The target is a PH domain-containing protein from Arenimonas, and the sequence here may be just one domain of it.

Target sequence: MDERDEWLTRLRKMRLSWPVRCARTFTPEEMARLSEGLWPASLEDRWVVWHDAGLLRAWRGATGECIYEAELTVDDGGAGHCRILRVCDEPDMYTRSAADAGELDRFEGVLALLLGRRREAAA

Its site combines strand residues W18, P19, V20, R21, I84 and R86, loop residues R83, D89, R96, A98 and A99, and the helical D100. The binder is a nanobody, numbered sequentially along its chain rather than by an antibody scheme.

Starting binder: QVQLVESGGGLVRTGGSLRLSCAASGSNVNIFMAKWYRQAPGLQREWIATIPEDRPNKYASSVEGRFTGSRENEETVYLYLNNLEPEDTAVYYCEVFDRPSEEFYWGQGTQVTVSS

The predicted pose of the binder on its target:
């Protein structure tokens, strides 16, 4: 609660963006995890990832800048569908890949921080 | 609603040049970003260039220095192919993102054949 609220005061709205064609789908279980979000304990070299109100966003923790934004549509079964991935187009804040495939690969890497990891039991 | 047509391909000798055109037609068309791809027979489609509205173009390393993209207007983008080699033989495709519709469109492609 307080940790999420602290992050939200620092996270910025995406301004200029590139549209990249995206065909990523999310299972209902993945959608639930995206809605819980990824909220790192440290501001350095981390990503914040969160789905809220139909928008999936990823921010750089160090700057609060929104690097990825996807509008998700949810079907009758609860699966999420991405048609367009918008990627930050502010060269001072983010250096884009030369090709869309590079951005999609980076996006998958960021999503994997939340979706591809199982929560480890407390040591 | 948007129709996209590539043109300008043809048969040229090694070292030759061609200008490919990517033209969008429809009501209220505004190309925000154009991308060029090519596909040789039996191979997967390869990205070769991105031509944004207000930023520097990007090129694949295989064509950088030889190919140059340019935007004529909101509806038409070009790709200049210079110093062509037989390895450049492929069907060339343009993909655009149209700002008003917020949709991606592909053309049917234009054949480039480079003979030795």

Every structure and binding outcome here comes from computation, not experiment. Each variant makes replacements in the incumbent, the best binder so far, and is compared with it.

We begin with K58R in the binder's CDR2, where the lysine lies near the target's similarly charged R96. Would the complex be more or less stable?

Prediction: About equally stable, so the incumbent stays. The arginine only grazes target A98, and binder R55 no longer sits close to R96. Keeping a positive charge at this peripheral position seems to change little.

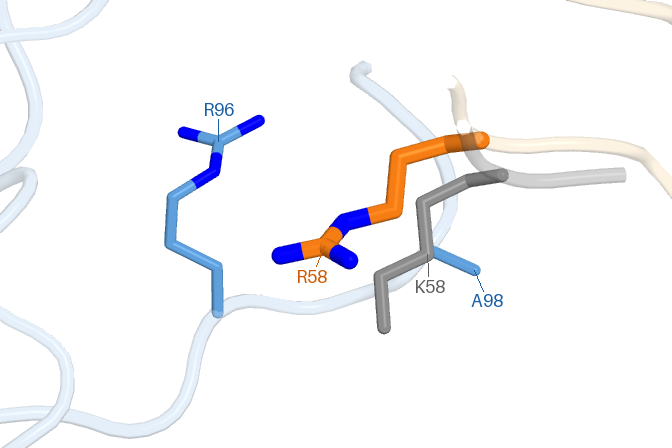
K58R is shown with target R96 and A98, the old side chain in gray, the new one in orange and target residues in blue. Here and below, any dashes link polar atoms that lie close in one sampled model; the text counts only contacts that most of the models share.

In CDR3, F104 rests against target P19, V20 and R21. Does F104L strengthen binding?

Prediction: No, binding gets weaker. The variant cannot be placed reliably on the target, so its contacts are unknown. Leucine is hydrophobic too, but may lack the broad, flat face needed to cover this stretch of strand.

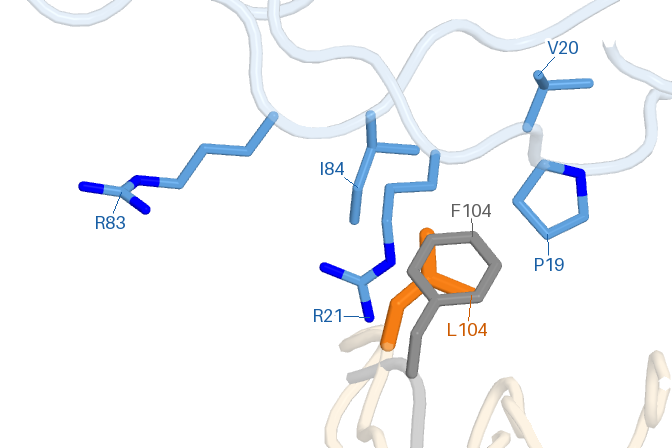
F104L is shown with target P19, V20, R21, R83 and I84.

F32, in CDR1, leans on target P19. In which direction does F32L shift affinity?

Prediction: Downward; affinity likely drops. No dependable binding arrangement emerges. Aromatic rings stack well against proline, and leucine may be a poor substitute.

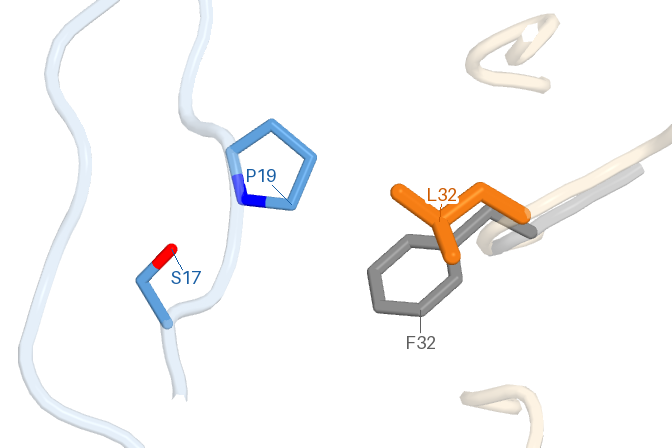
F32L is shown with target S17 and P19.

Return to F104 and its contacts with target P19, V20 and R21. How does F104Y stack up against the incumbent on binding?

Prediction: Behind it. Its placement is uncertain. Tyrosine keeps the ring, so aromatic character alone is apparently insufficient; the added hydroxyl may lack room or a partner.

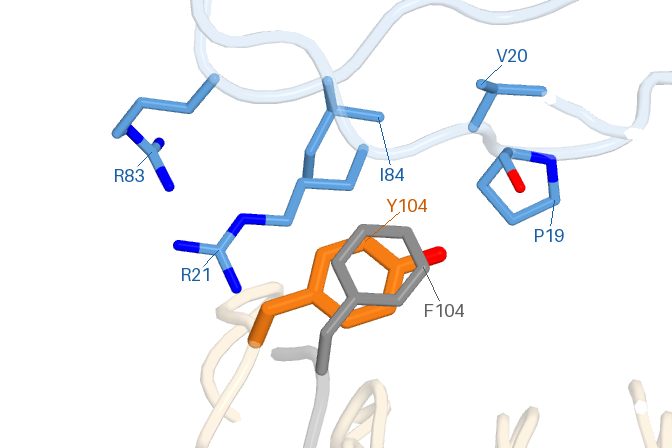
F104Y is shown with target P19, V20, R21, R83 and I84.

Another CDR3 phenylalanine, F97, touches target P19 and I84. Would F97V make the binder worse or better?

Prediction: Worse. The model settles on no trustworthy complex. Short, branched valine probably cannot fill the space that the ring occupies.

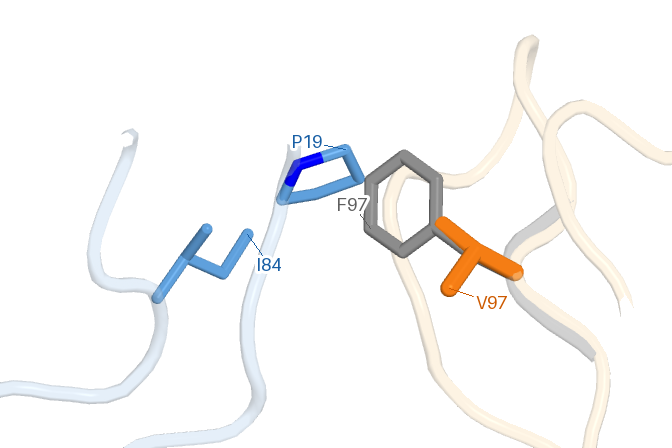
F97V is shown with target P19 and I84, the variant laid onto the earlier design's pose.

R55, in CDR2, lies against target W18 and forms a salt bridge with D89, though it is also near R96. E95, in CDR3, pairs with target R21. Is R55S+E95M better, worse or the same for binding?

Prediction: Worse. The variant has no well-defined position on the target. Losing the charges behind both salt bridges is a plausible cause, but we cannot divide the blame between the replacements.

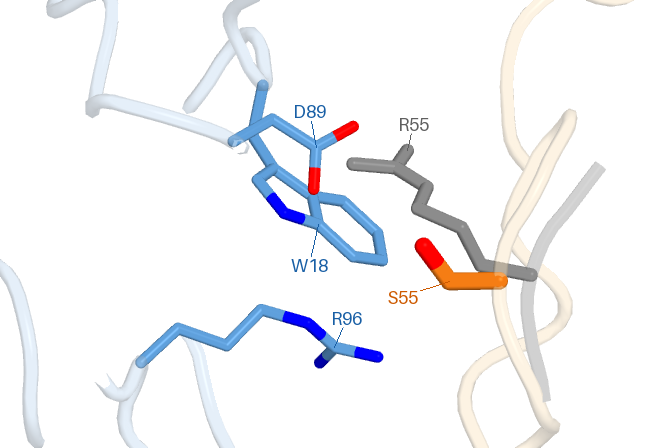
R55S is shown with target W18, D89 and R96, the variant laid onto the earlier design's pose.

Now take R55H alone, changing the arginine that meets target W18 and D89. Would the complex be more or less stable?

Prediction: Less stable. The binding geometry is unresolved. Histidine is shorter and mostly uncharged at neutral pH, so it probably cannot both lie along W18 and pair with D89.

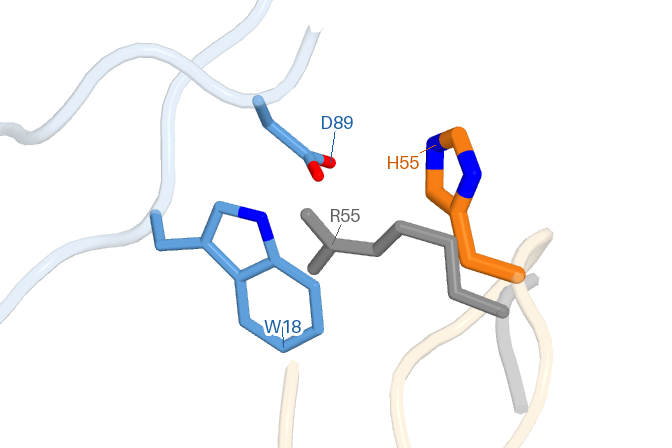
R55H is shown with target W18 and D89.

M33, in CDR1, contacts target W18. Does M33Y strengthen binding?

Prediction: Yes, by a large margin, and this variant becomes the incumbent. The tyrosine packs against both W18 and P19 and forms a hydrogen bond to the backbone of P19. A rigid ring with a polar tip likely suits this spot because it covers nonpolar surface while satisfying an exposed backbone group.

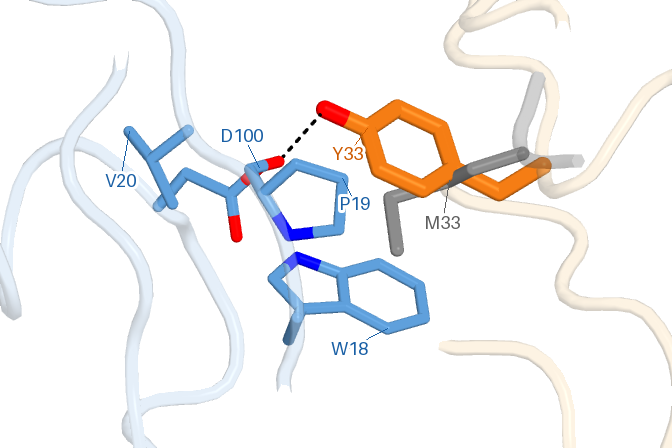
M33Y is shown with target W18, P19, V20 and D100.

E102, in CDR3, makes a backbone hydrogen bond to target R83 and a salt bridge with R86. In which direction does E102D shift affinity?

Prediction: Neither direction; affinity is likely unchanged, and the replacement is not kept. Aspartate retains the R86 bridge but loses the hydrogen bond. Elsewhere, binder Y33 gains a hydrogen bond to target D100, and binder R55 gains contact with W18. Either acid seems adequate beside these target arginines.

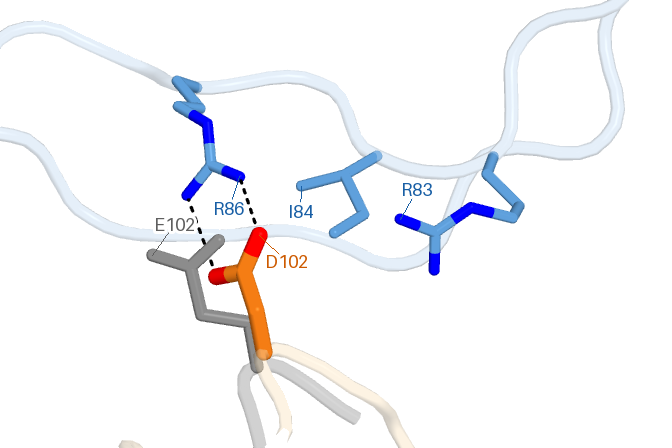
E102D is shown with target R83, I84 and R86.

Consider F97 again, lying against target P19 and I84. How does F97L stack up against the incumbent?

Prediction: Far behind it. No credible docking is found. Leucine is larger than valine yet also loses ground, suggesting that this position needs a ring and not just a hydrophobic group.

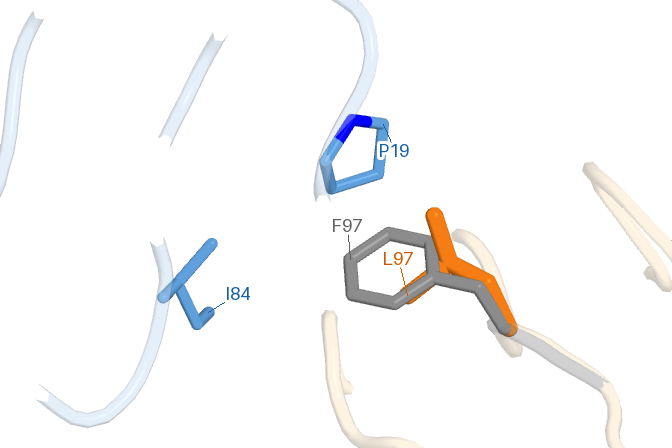
F97L is shown with target P19 and I84, the variant laid onto the earlier design's pose.

The binder's Y33 covers target W18 and P19 and hydrogen-bonds to the P19 backbone. Would Y33F make binding worse or better?

Prediction: Much worse. Phenylalanine still touches both residues, but the hydrogen bond disappears, and framework W47 loses contact with target A99. Since only the hydroxyl is removed, that group probably supplies much of tyrosine's advantage.

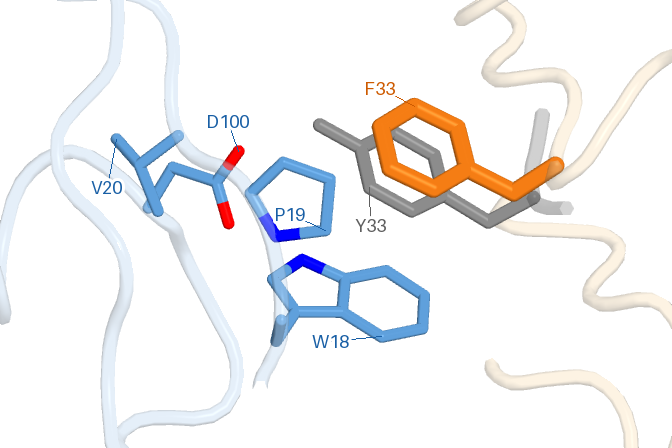
Y33F is shown with target W18, P19, V20 and D100.

Next comes F97Y+E102D, changing the ring that touches target P19 and I84 and the acid that engages R83 and R86. Is this variant better, worse or the same for binding?

Prediction: Better, and both replacements enter the incumbent. Y97 keeps the P19 contact, while binder F104 now reaches I84 and binder R55 rests on W18. D102 holds the backbone hydrogen bond to R83 and forms salt bridges with both R83 and R86. E102D alone makes no clear difference, so the gain may come from the tyrosine or from the pair together; F97Y is never tested alone.

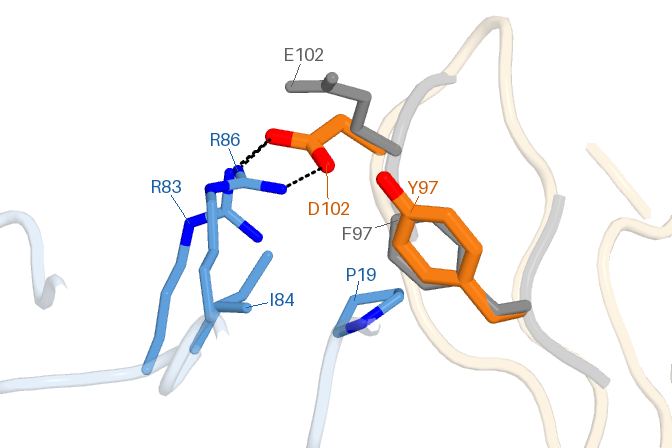
F97Y+E102D is shown with target P19, R83, I84 and R86.

The binder's K35 forms a salt bridge with target D100. With K35N, would the complex be more or less stable?

Prediction: More stable, so K35N is carried forward. Asparagine hydrogen-bonds to D100, and binder Y33 now both packs against that aspartate and hydrogen-bonds to it. The gain comes despite binder E95 ending up near the similarly charged D100. Perhaps the shorter side chain lets D100 settle against the tyrosine, which would outweigh the lost salt bridge.

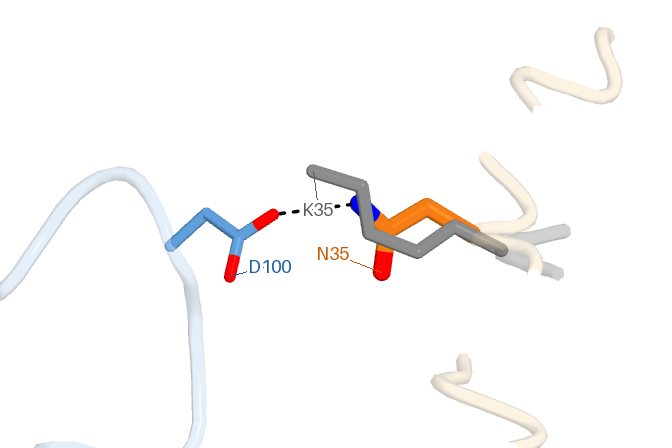
K35N is shown with target D100.

Binder Y33 now touches target W18, P19 and D100, with hydrogen bonds to the last two. Does Y33P strengthen binding?

Prediction: No, binding gets much weaker. Proline still meets W18 and P19 but makes neither hydrogen bond. Binder F32 loses W18 and P19, binder R55 loses W18, and binder D102 approaches the target's negative E71. Besides lacking the hydroxyl, proline may distort the backbone and unsettle its neighbors.

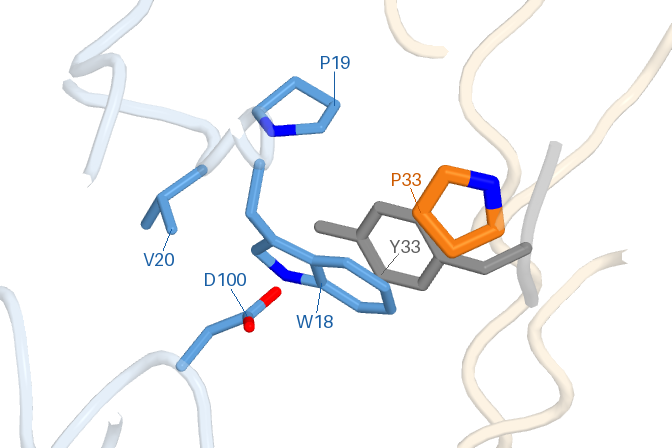
Y33P is shown with target W18, P19, V20 and D100.

In the incumbent, F104 spans target P19, V20, R21 and I84. In which direction does F104Q shift affinity?

Prediction: Sharply downward. The modelled complex is too uncertain to read contacts from. A flexible, polar amide probably covers this largely nonpolar patch poorly. Together with leucine and tyrosine, it points to a need for phenylalanine's particular shape and nonpolar edge.

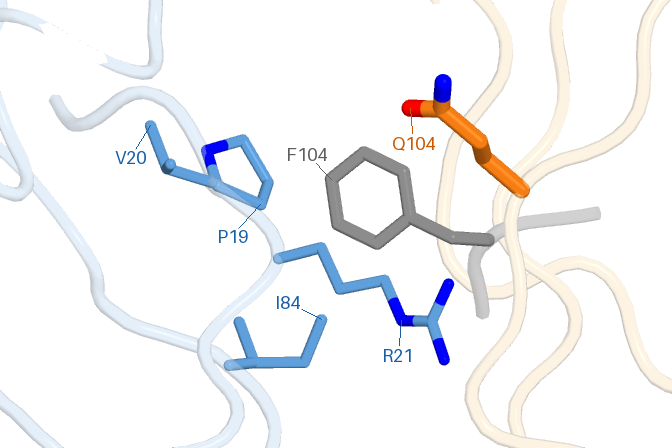
F104Q is shown with target P19, V20, R21 and I84.

Binder R55 lies on target W18 and pairs with D89, near R96, while binder Y97 touches P19. How does R55L+Y97P stack up against the incumbent?

Prediction: Far behind it. No convincing bound arrangement appears. Leucine cannot form the salt bridge, and proline removes the aromatic ring while constraining CDR3. Either replacement could account for the loss.

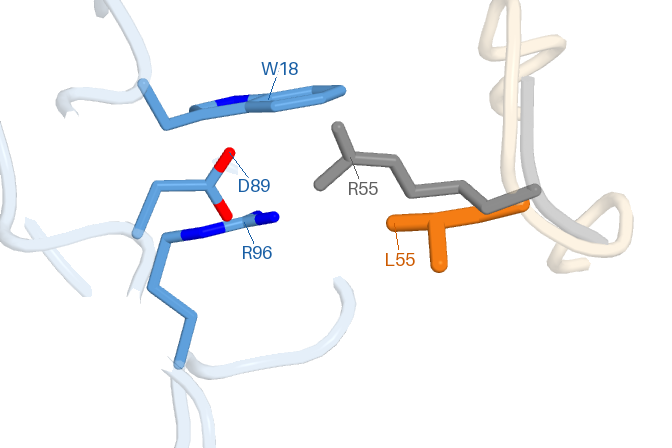
R55L is shown with target W18, D89 and R96, the variant laid onto the earlier design's pose.

The best design overall is therefore M33Y+K35N+F97Y+E102D. It is predicted to bind far better than the starting binder, and its interface is modelled with confidence.

Final binder: QVQLVESGGGLVRTGGSLRLSCAASGSNVNIFYANWYRQAPGLQREWIATIPEDRPNKYASSVEGRFTGSRENEETVYLYLNNLEPEDTAVYYCEVYDRPSDEFYWGQGTQVTVSS

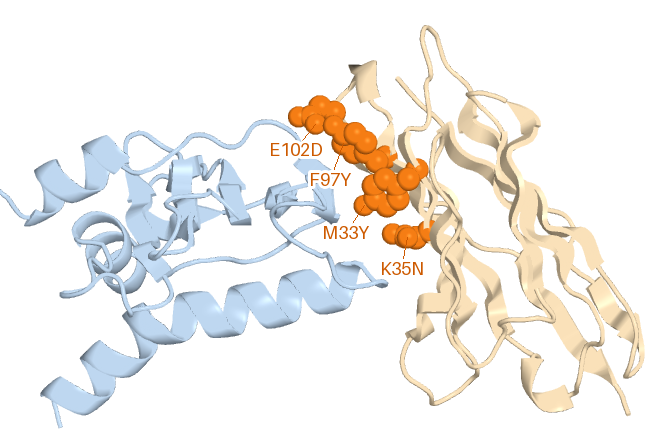
The final complex is shown with the target in pale blue, the binder in pale orange and side chains that differ from the start as orange spheres.

What does this target want from a binder? The predictions favor aromatic rings gathered around target W18 and P19. Binder position 33 calls for tyrosine, whose hydroxyl can reach the P19 backbone and D100. Positions 32 and 104 favor phenylalanine over the alternatives tried, and position 97 favors a ring, with tyrosine doing best in combination with D102.

Around this core, the predictions favor arginine at 55, facing target W18 and D89, a compact, neutral asparagine at 35, facing D100, and an acid at 102, facing R83 and R86. Position 58 accepts lysine or arginine. Binder W47, T50, P52, E95 and E103 also make contacts in the model, but none is tested on its own.

The changes to avoid, by these predictions, are trading the core rings for aliphatic, amide or proline side chains, removing the hydroxyl at 33, adding one at 104, and giving up the long, charged side chain at 55.